# Designing a nanobody against a bacterial RNA-binding protein

The target is an RNA-binding protein from the Terrabacteria group.

Target sequence: MSIDGDVIRLGQFLKLADVVEAGSEVKAVLASGSVSVNGEVETRRGRQLRPGDEVTLPGEQLRVG

Starting nanobody, numbered sequentially along its chain: EVQLVESGGGLVQPGGSLTLSCAASGFTSSIKVMAWYRQAPGKKRELVAGINDADIIRYMDSVKGRFTISRDNAKNSVYLQMNSLRAEDTAVYYCAASLKRPRLLRGNGDYWGQGTLVTVSS

Structure prediction before any mutation:
Amino acid sequence: MSIDGDVIRLGQFLKLADVVEAGSEVKAVLASGSVSVNGEVETRRGRQLRPGDEVTLPGEQLRVG
Amino acid sequence: EVQLVESGGGLVQPGGSLTLSCAASGFTSSIKVMAWYRQAPGKKRELVAGINDADIIRYMDSVKGRFTISRDNAKNSVYLQMNSLRAEDTAVYYCAASLKRPRLLRGNGDYWGQGTLVTVSS
């Protein structure tokens, strides 16, 4: 997967960070309200992320590079 | 033969900057994660920053905003830009590589460099 110039979606991000093992888990994790992007809760798996965006989970903070 | 070679360590004053580099060679499989760990005298080795092959990055809390990890995929290299250095950052810094993505970048590395010393003296 090329990262330079490409847009990564939140669902893909969660899989590539190994937050979930299967794509079917993405919907449940997002619906729980435990995931934020740049400090705002995000429930849409299609949310586009850009370099520098921060994705926060309980006790965790990851960044799109 | 597989090697990770760190460079860029040294002695700096508080508030100073250093750039650490790590070059990986001899790998026949794709490296999935490269990371910097550090170990201060009498303390356990701790993750400083990690980056995976999808450019997902994790920093330890105490270095956020001061340190920046980056990679050059073509050269199997990882860099750590360290700004606003503090005495507490004094440690031996180790480059590590893993052939598997750990959950939330929290795994131990499969391969380790010899380390480069960073001393921040006040």

Every structure and binding effect described here is predicted by computation rather than measured.

## Design 1: D55N, S98I and N108D

What happens when the starting nanobody takes D55N in CDR2, along with S98I and N108D in CDR3?

Result: Predicted affinity rises, and this design becomes the reference on which later replacements build. Like the aspartate before it, N55 rests against target G65 and shares a backbone hydrogen bond with it. Positions 98 and 108 make no lasting target contact before or after, although binder R101 now touches target D18. No single replacement can be given the credit.

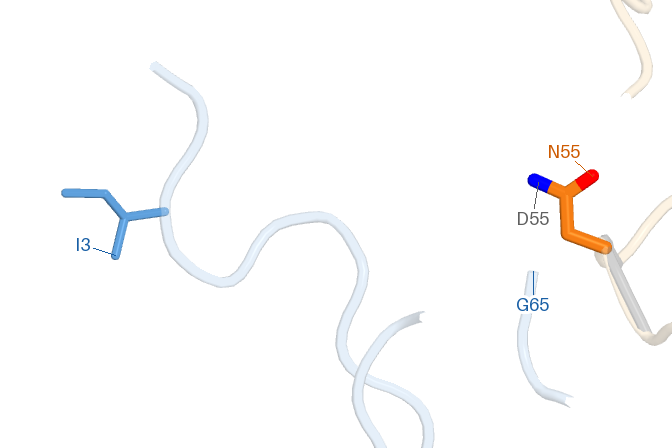
D55N beside target I3 and G65, with the old side chain gray, the new one orange and target residues blue. These views use one predicted model apiece and draw its polar contacts as dashes; only those that persist from model to model count as bonds in the text.

## Design 2: N55G

How does CDR2 respond when N55G removes a side chain?

Result: Computed binding goes down sharply. N55 bonds to target G65 through its backbone, which glycine could also do, yet the variant cannot be placed reliably on the target. Glycine's flexibility may loosen the loop.

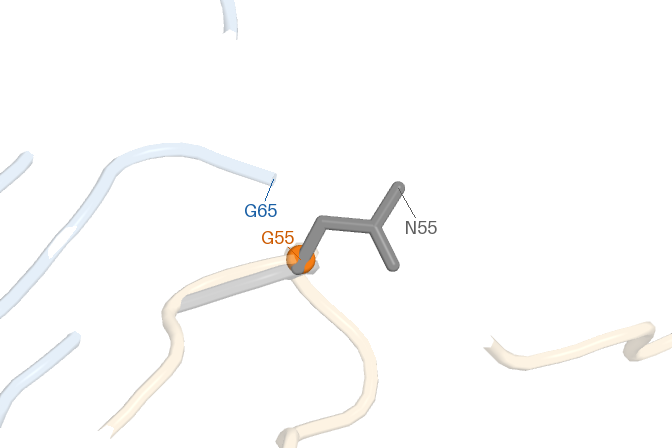
N55G beside target G65.

## Design 3: A54D

What does A54D, adding a negative charge to CDR2, do?

Result: This is a much poorer predicted binder. In the reference, A54 lies against target L16, but with aspartate no dependable arrangement emerges. A carboxylate probably pays too much for shedding water beside a leucine.

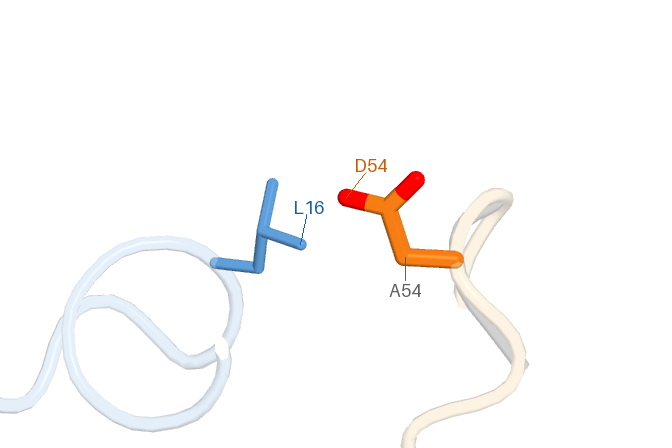
A54D near target L16, with the variant laid onto the reference pose.

## Design 4: I57W

Suppose I57W puts tryptophan into CDR2: what follows?

Result: The replacement is predicted to weaken binding greatly. I57 pairs its backbone with that of target R63 and leans on R63 and G65. The variant's placement is uncertain, but a bulky indole could keep the two backbones from hydrogen bonding.

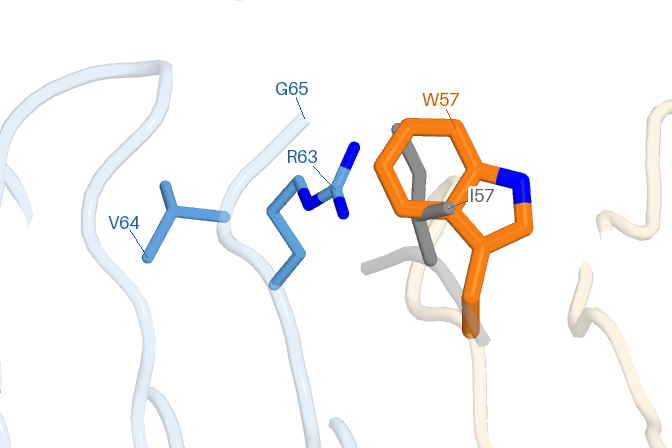
I57W beside target R63, V64 and G65.

## Design 5: I56Q

How does the polar replacement I56Q fare in CDR2?

Result: Predicted affinity falls steeply. I56 nestles among target F13, L16 and A17, which are helical, and L62, on a strand. Glutamine leaves the complex poorly defined, plausibly because these nonpolar side chains offer its amide no hydrogen bonds.

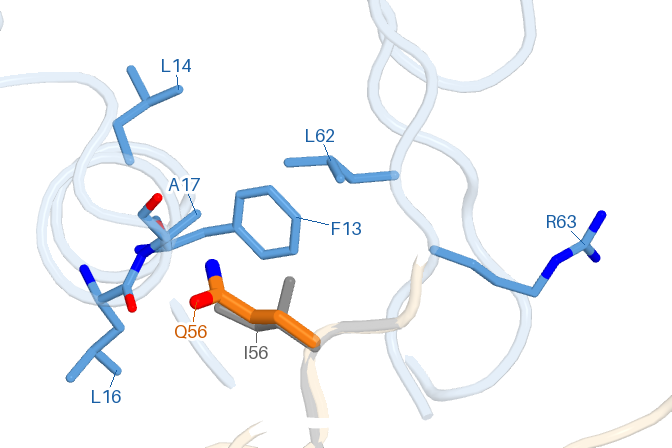
I56Q overlaid on the reference pose, among target residues including F13, L16, A17 and L62.

## Design 6: N55G, R58N and P102S

What comes of combining N55G and R58N in CDR2 with P102S in CDR3?

Result: Predicted binding is greatly reduced, with no trustworthy model of the complex. In the reference, N55 meets target G65, R58 forms a salt bridge with target E60 and lies along L62, and P102 grazes target D18. Asparagine lacks arginine's reach and charge, but N55G is very costly alone, so the other effects cannot be separated.

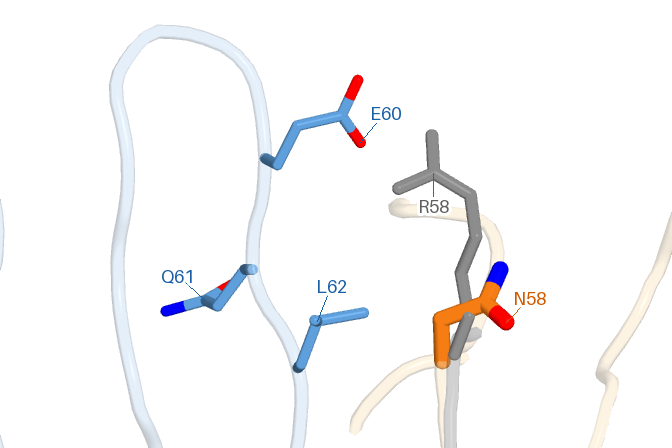
R58N near target E60, Q61 and L62, superimposed on the reference pose.

## Design 7: A54I

What if A54I gives CDR2 a larger nonpolar side chain?

Result: Computed binding drops a long way. Alanine's methyl group touches target L16, whereas the isoleucine variant finds no convincing fit. Since both charged and nonpolar replacements fare badly here, limited room is a reasonable inference.

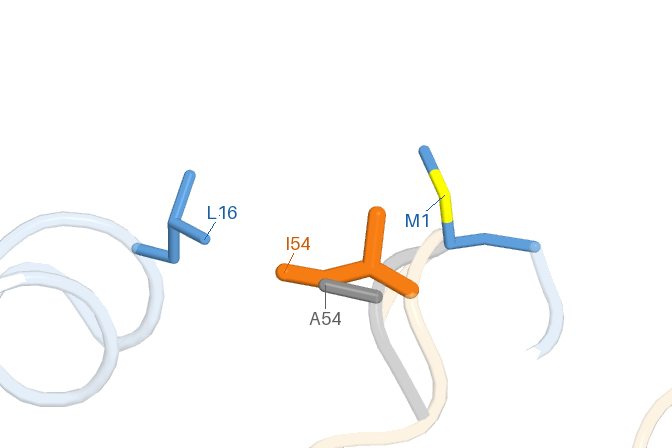
A54I with target M1 and L16.

## Design 8: R58Y

Which way does the prediction move with R58Y in CDR2?

Result: The design is a far poorer predicted binder, and its position on the target is unresolved. R58 pairs with target E60 and rests on L62. Tyrosine might cover a leucine, but it brings no positive charge to the glutamate, which may explain the loss.

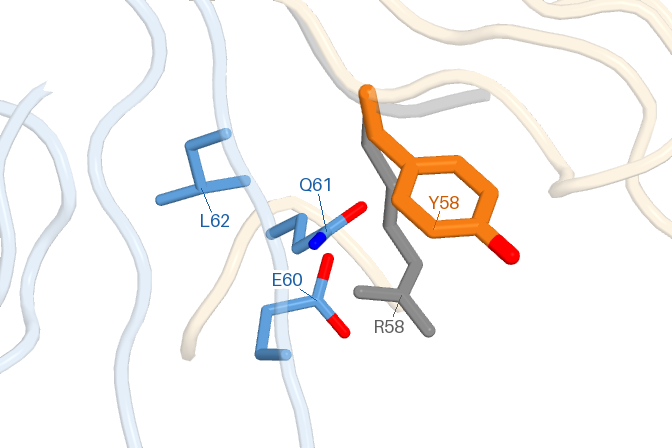
R58Y beside target E60, Q61 and L62.

## Design 9: R101Y

What does the same exchange do in CDR3, as R101Y?

Result: Predicted affinity falls markedly. R101 sits against target D18 in the reference, while the variant has no reliable bound structure. A flexible, positive side chain probably suits this acidic spot better than a neutral ring.

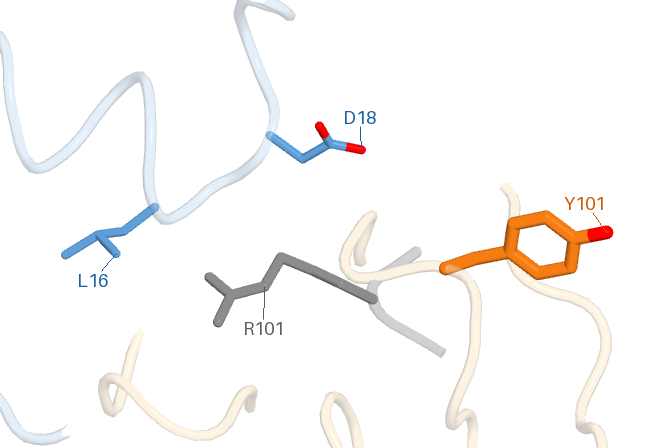
R101Y beside target L16 and D18.

## Design 10: I56F, R58N and R101S

How do I56F and R58N in CDR2 work together with R101S in CDR3?

Result: Together they are predicted to weaken binding severely, leaving the new contacts unknown. The design removes arginines facing target E60 and D18, and puts a ring where isoleucine fits among target F13, L16, A17 and L62. Lost charge, altered shape or both could be responsible.

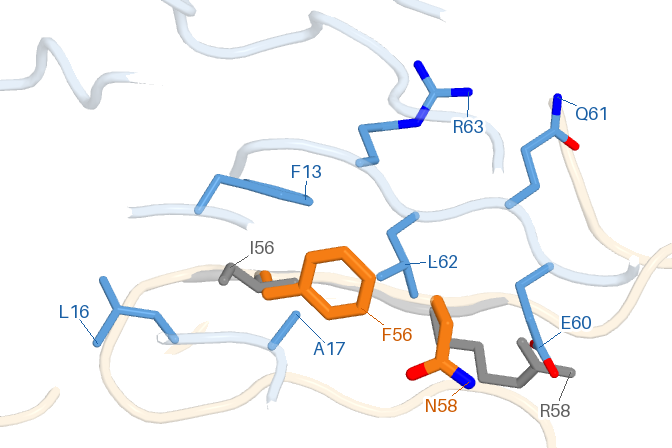
I56F and R58N laid onto the reference pose, near target residues including F13, L16, E60 and L62.

## Design 11: R101N, P102Y and L104Y

What happens when CDR3 takes R101N, P102Y and L104Y at once?

Result: Predicted binding is reduced. Y102 settles against target D18, which proline only brushes, but N101 gives up arginine's contact with that residue. Y104 keeps neither leucine's backbone hydrogen bond to target A17 nor its contact with E60. The added packing apparently does not repay these losses.

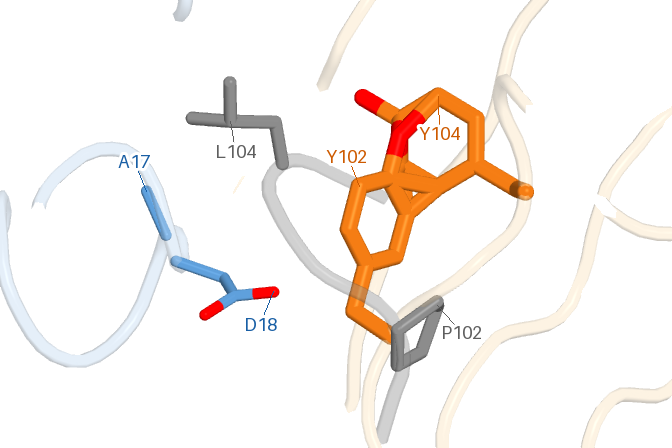
L104Y and P102Y near target A17 and D18, with the old binder laid onto the new pose.

## Design 12: R103Y

What is the effect of R103Y, also in CDR3?

Result: Computed binding goes down substantially. R103 hydrogen bonds to the backbone of target D18 and V19, and with tyrosine no clear binding mode appears. Arginine's long side chain and several donors may reach backbone oxygens that a rigid phenol cannot.

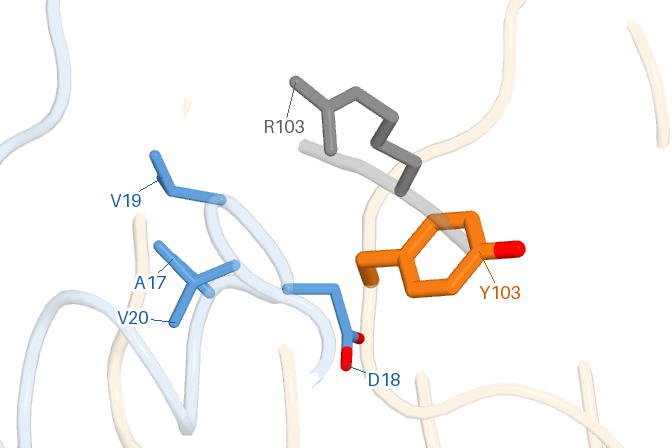
R103Y overlaid on the reference pose, with target A17, D18, V19 and V20.

## Design 13: N55E, I57N and R106I

Where do N55E and I57N in CDR2, plus R106I in CDR3, lead?

Result: The outcome is a much poorer predicted binder that cannot be positioned with confidence. In the reference, N55 and I57 bond to the backbone of target G65 and R63, and R106 forms a salt bridge with target E60. Isoleucine cannot make that bridge, though any of the replacements may contribute.

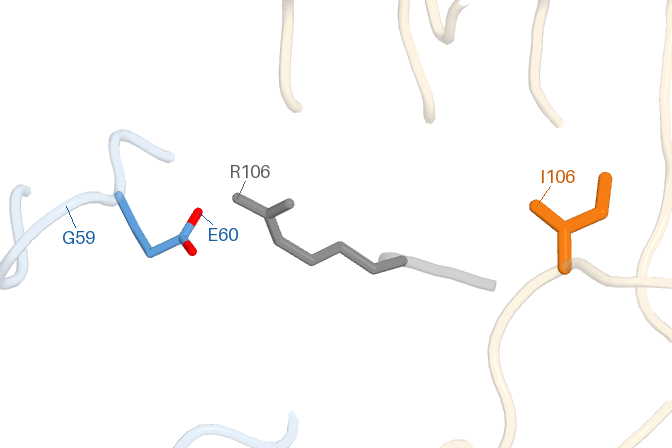
R106I near target G59 and E60, superimposed on the reference pose.

## Design 14: G109I

What follows when G109I adds a branched side chain to CDR3?

Result: Predicted affinity rises greatly, and this design becomes the reference. Neither residue at 109 holds a contact with the target, so the differences appear elsewhere. Binder R101 goes from touching target D18 to forming a salt bridge with it, and P102 now presses on D18 too. Binder R58 gains a hydrogen bond to the backbone of target G59 while leaving L62, and binder I57 stops packing against target R63 but keeps their backbone bond. Isoleucine may stiffen CDR3 in a useful shape, though the contacts do not establish this.

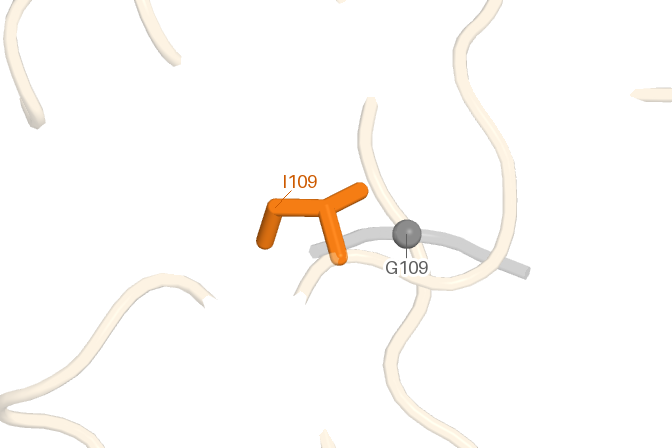
G109I, with no target residue close enough to be drawn.

## Design 15: I56W

How does I56W, a larger hydrophobic residue in CDR2, compare with the new reference?

Result: Predicted binding is sharply reduced. I56 fits against target F13, L16, A17 and L62, whereas tryptophan yields no credible complex. Taken with I56Q, this suggests that the patch selects for size as well as nonpolar character.

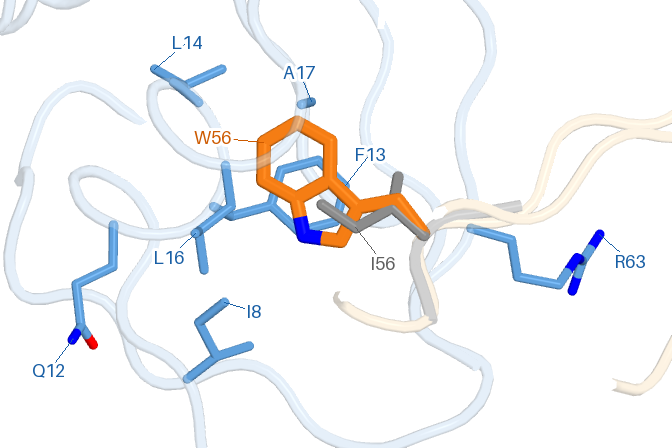
I56W laid onto the reference pose, among target residues including F13, L16 and A17.

## Design 16: N55V

What does CDR2 make of N55V?

Result: Valine is predicted to weaken binding considerably. N55 lies against target G65, bonded backbone to backbone, but the variant's geometry is too uncertain to describe. Asparagine and aspartate often support tight turns, so valine may strain a shape that glycine holds too loosely.

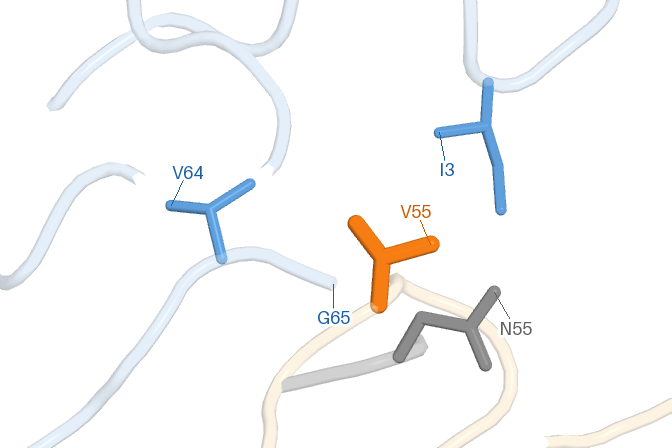
N55V beside target I3, V64 and G65.

## Design 17: N55Q, I56F and I57W

What if three CDR2 neighbors change together, as N55Q, I56F and I57W?

Result: Computed binding falls far below the reference, with no settled pose. The original residues pair with the backbone of target G65 and R63 and cover the patch around F13. Every replacement is larger, so crowding is plausible, and I57W alone is already very costly in the earlier reference.

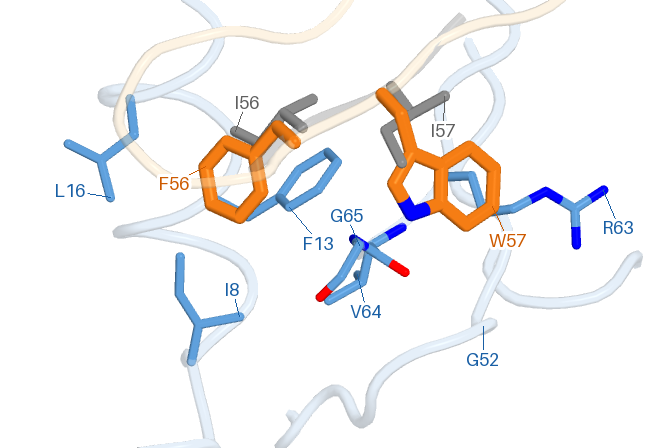
I56F and I57W overlaid on the reference pose, near target residues including F13, L16, R63 and G65.

## Design 18: N55G, D108N and I109G

What happens when N55G in CDR2 accompanies D108N and I109G, which restore two starting residues in CDR3?

Result: Predicted affinity falls heavily. G55 keeps the backbone bond to target G65 but loses the packing, while positions 108 and 109 still hold no target contact. Binder R58 trades its bond to target G59 for contact with L62, and P102 comes away from target D18. Binder R103 exchanges a salt bridge with target E60 for a bond to the V19 backbone, and I57 again leans on target R63. Much of this reverses the shifts seen with G109I, consistent with an indirect role for I109, although N55G may share the blame.

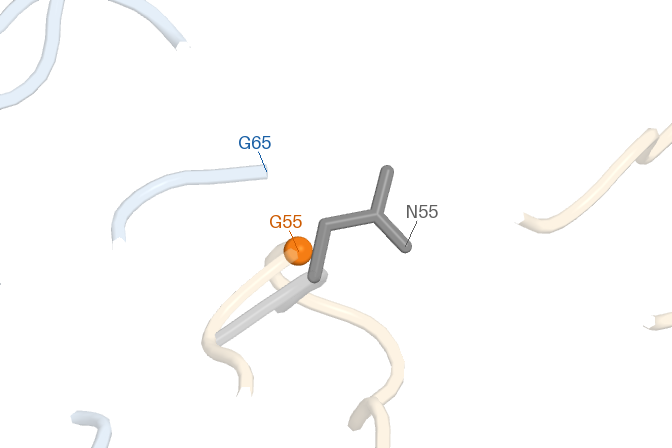
N55G next to target G65.

## The final design

The best design overall is design 14, which carries D55N, S98I, N108D and G109I. It is a far better predicted binder than the starting nanobody, and its interface is modelled with confidence.

Final sequence: EVQLVESGGGLVQPGGSLTLSCAASGFTSSIKVMAWYRQAPGKKRELVAGINDANIIRYMDSVKGRFTISRDNAKNSVYLQMNSLRAEDTAVYYCAAILKRPRLLRGDIDYWGQGTLVTVSS

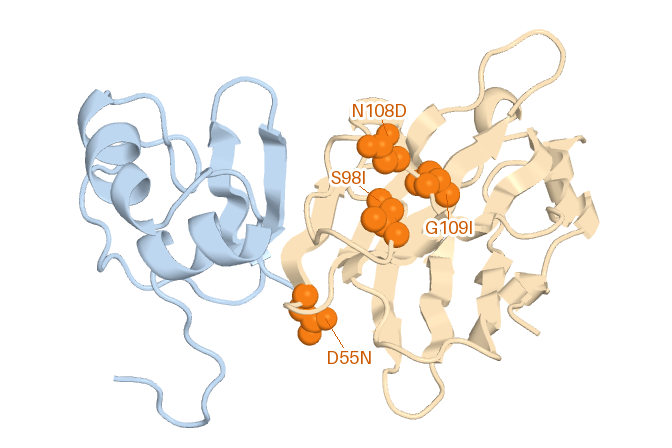
The whole final complex, with the target pale blue, the binder pale orange and side chains that differ from the start as orange spheres.

## What does this target want from a binder?

The predictions favor a closely fitting CDR2. Small A54 sits on target L16, whose backbone bonds to binder N52, and medium-sized, nonpolar I56 covers target F13, L16, A17 and L62. Short, polar N55 and aliphatic I57 pair with the backbone of target G65 and R63.

Around this core, they favor long, positive side chains facing the target's acids: binder R58 and R103 at E60, R101 at D18, and framework K64 at E54, though K64 is never varied. Binder P102 adds packing on target D18. Isoleucine is favored over glycine at 109, perhaps because it shapes CDR3.

The predictions argue against larger residues at 54, glycine or valine at 55, glutamine at 56, tryptophan at 56 or 57, and tyrosine in place of the arginines at 58, 101 and 103. Here, predicted binding improves when the core contacts are preserved and CDR3 changes at positions that make no steady contact with the target.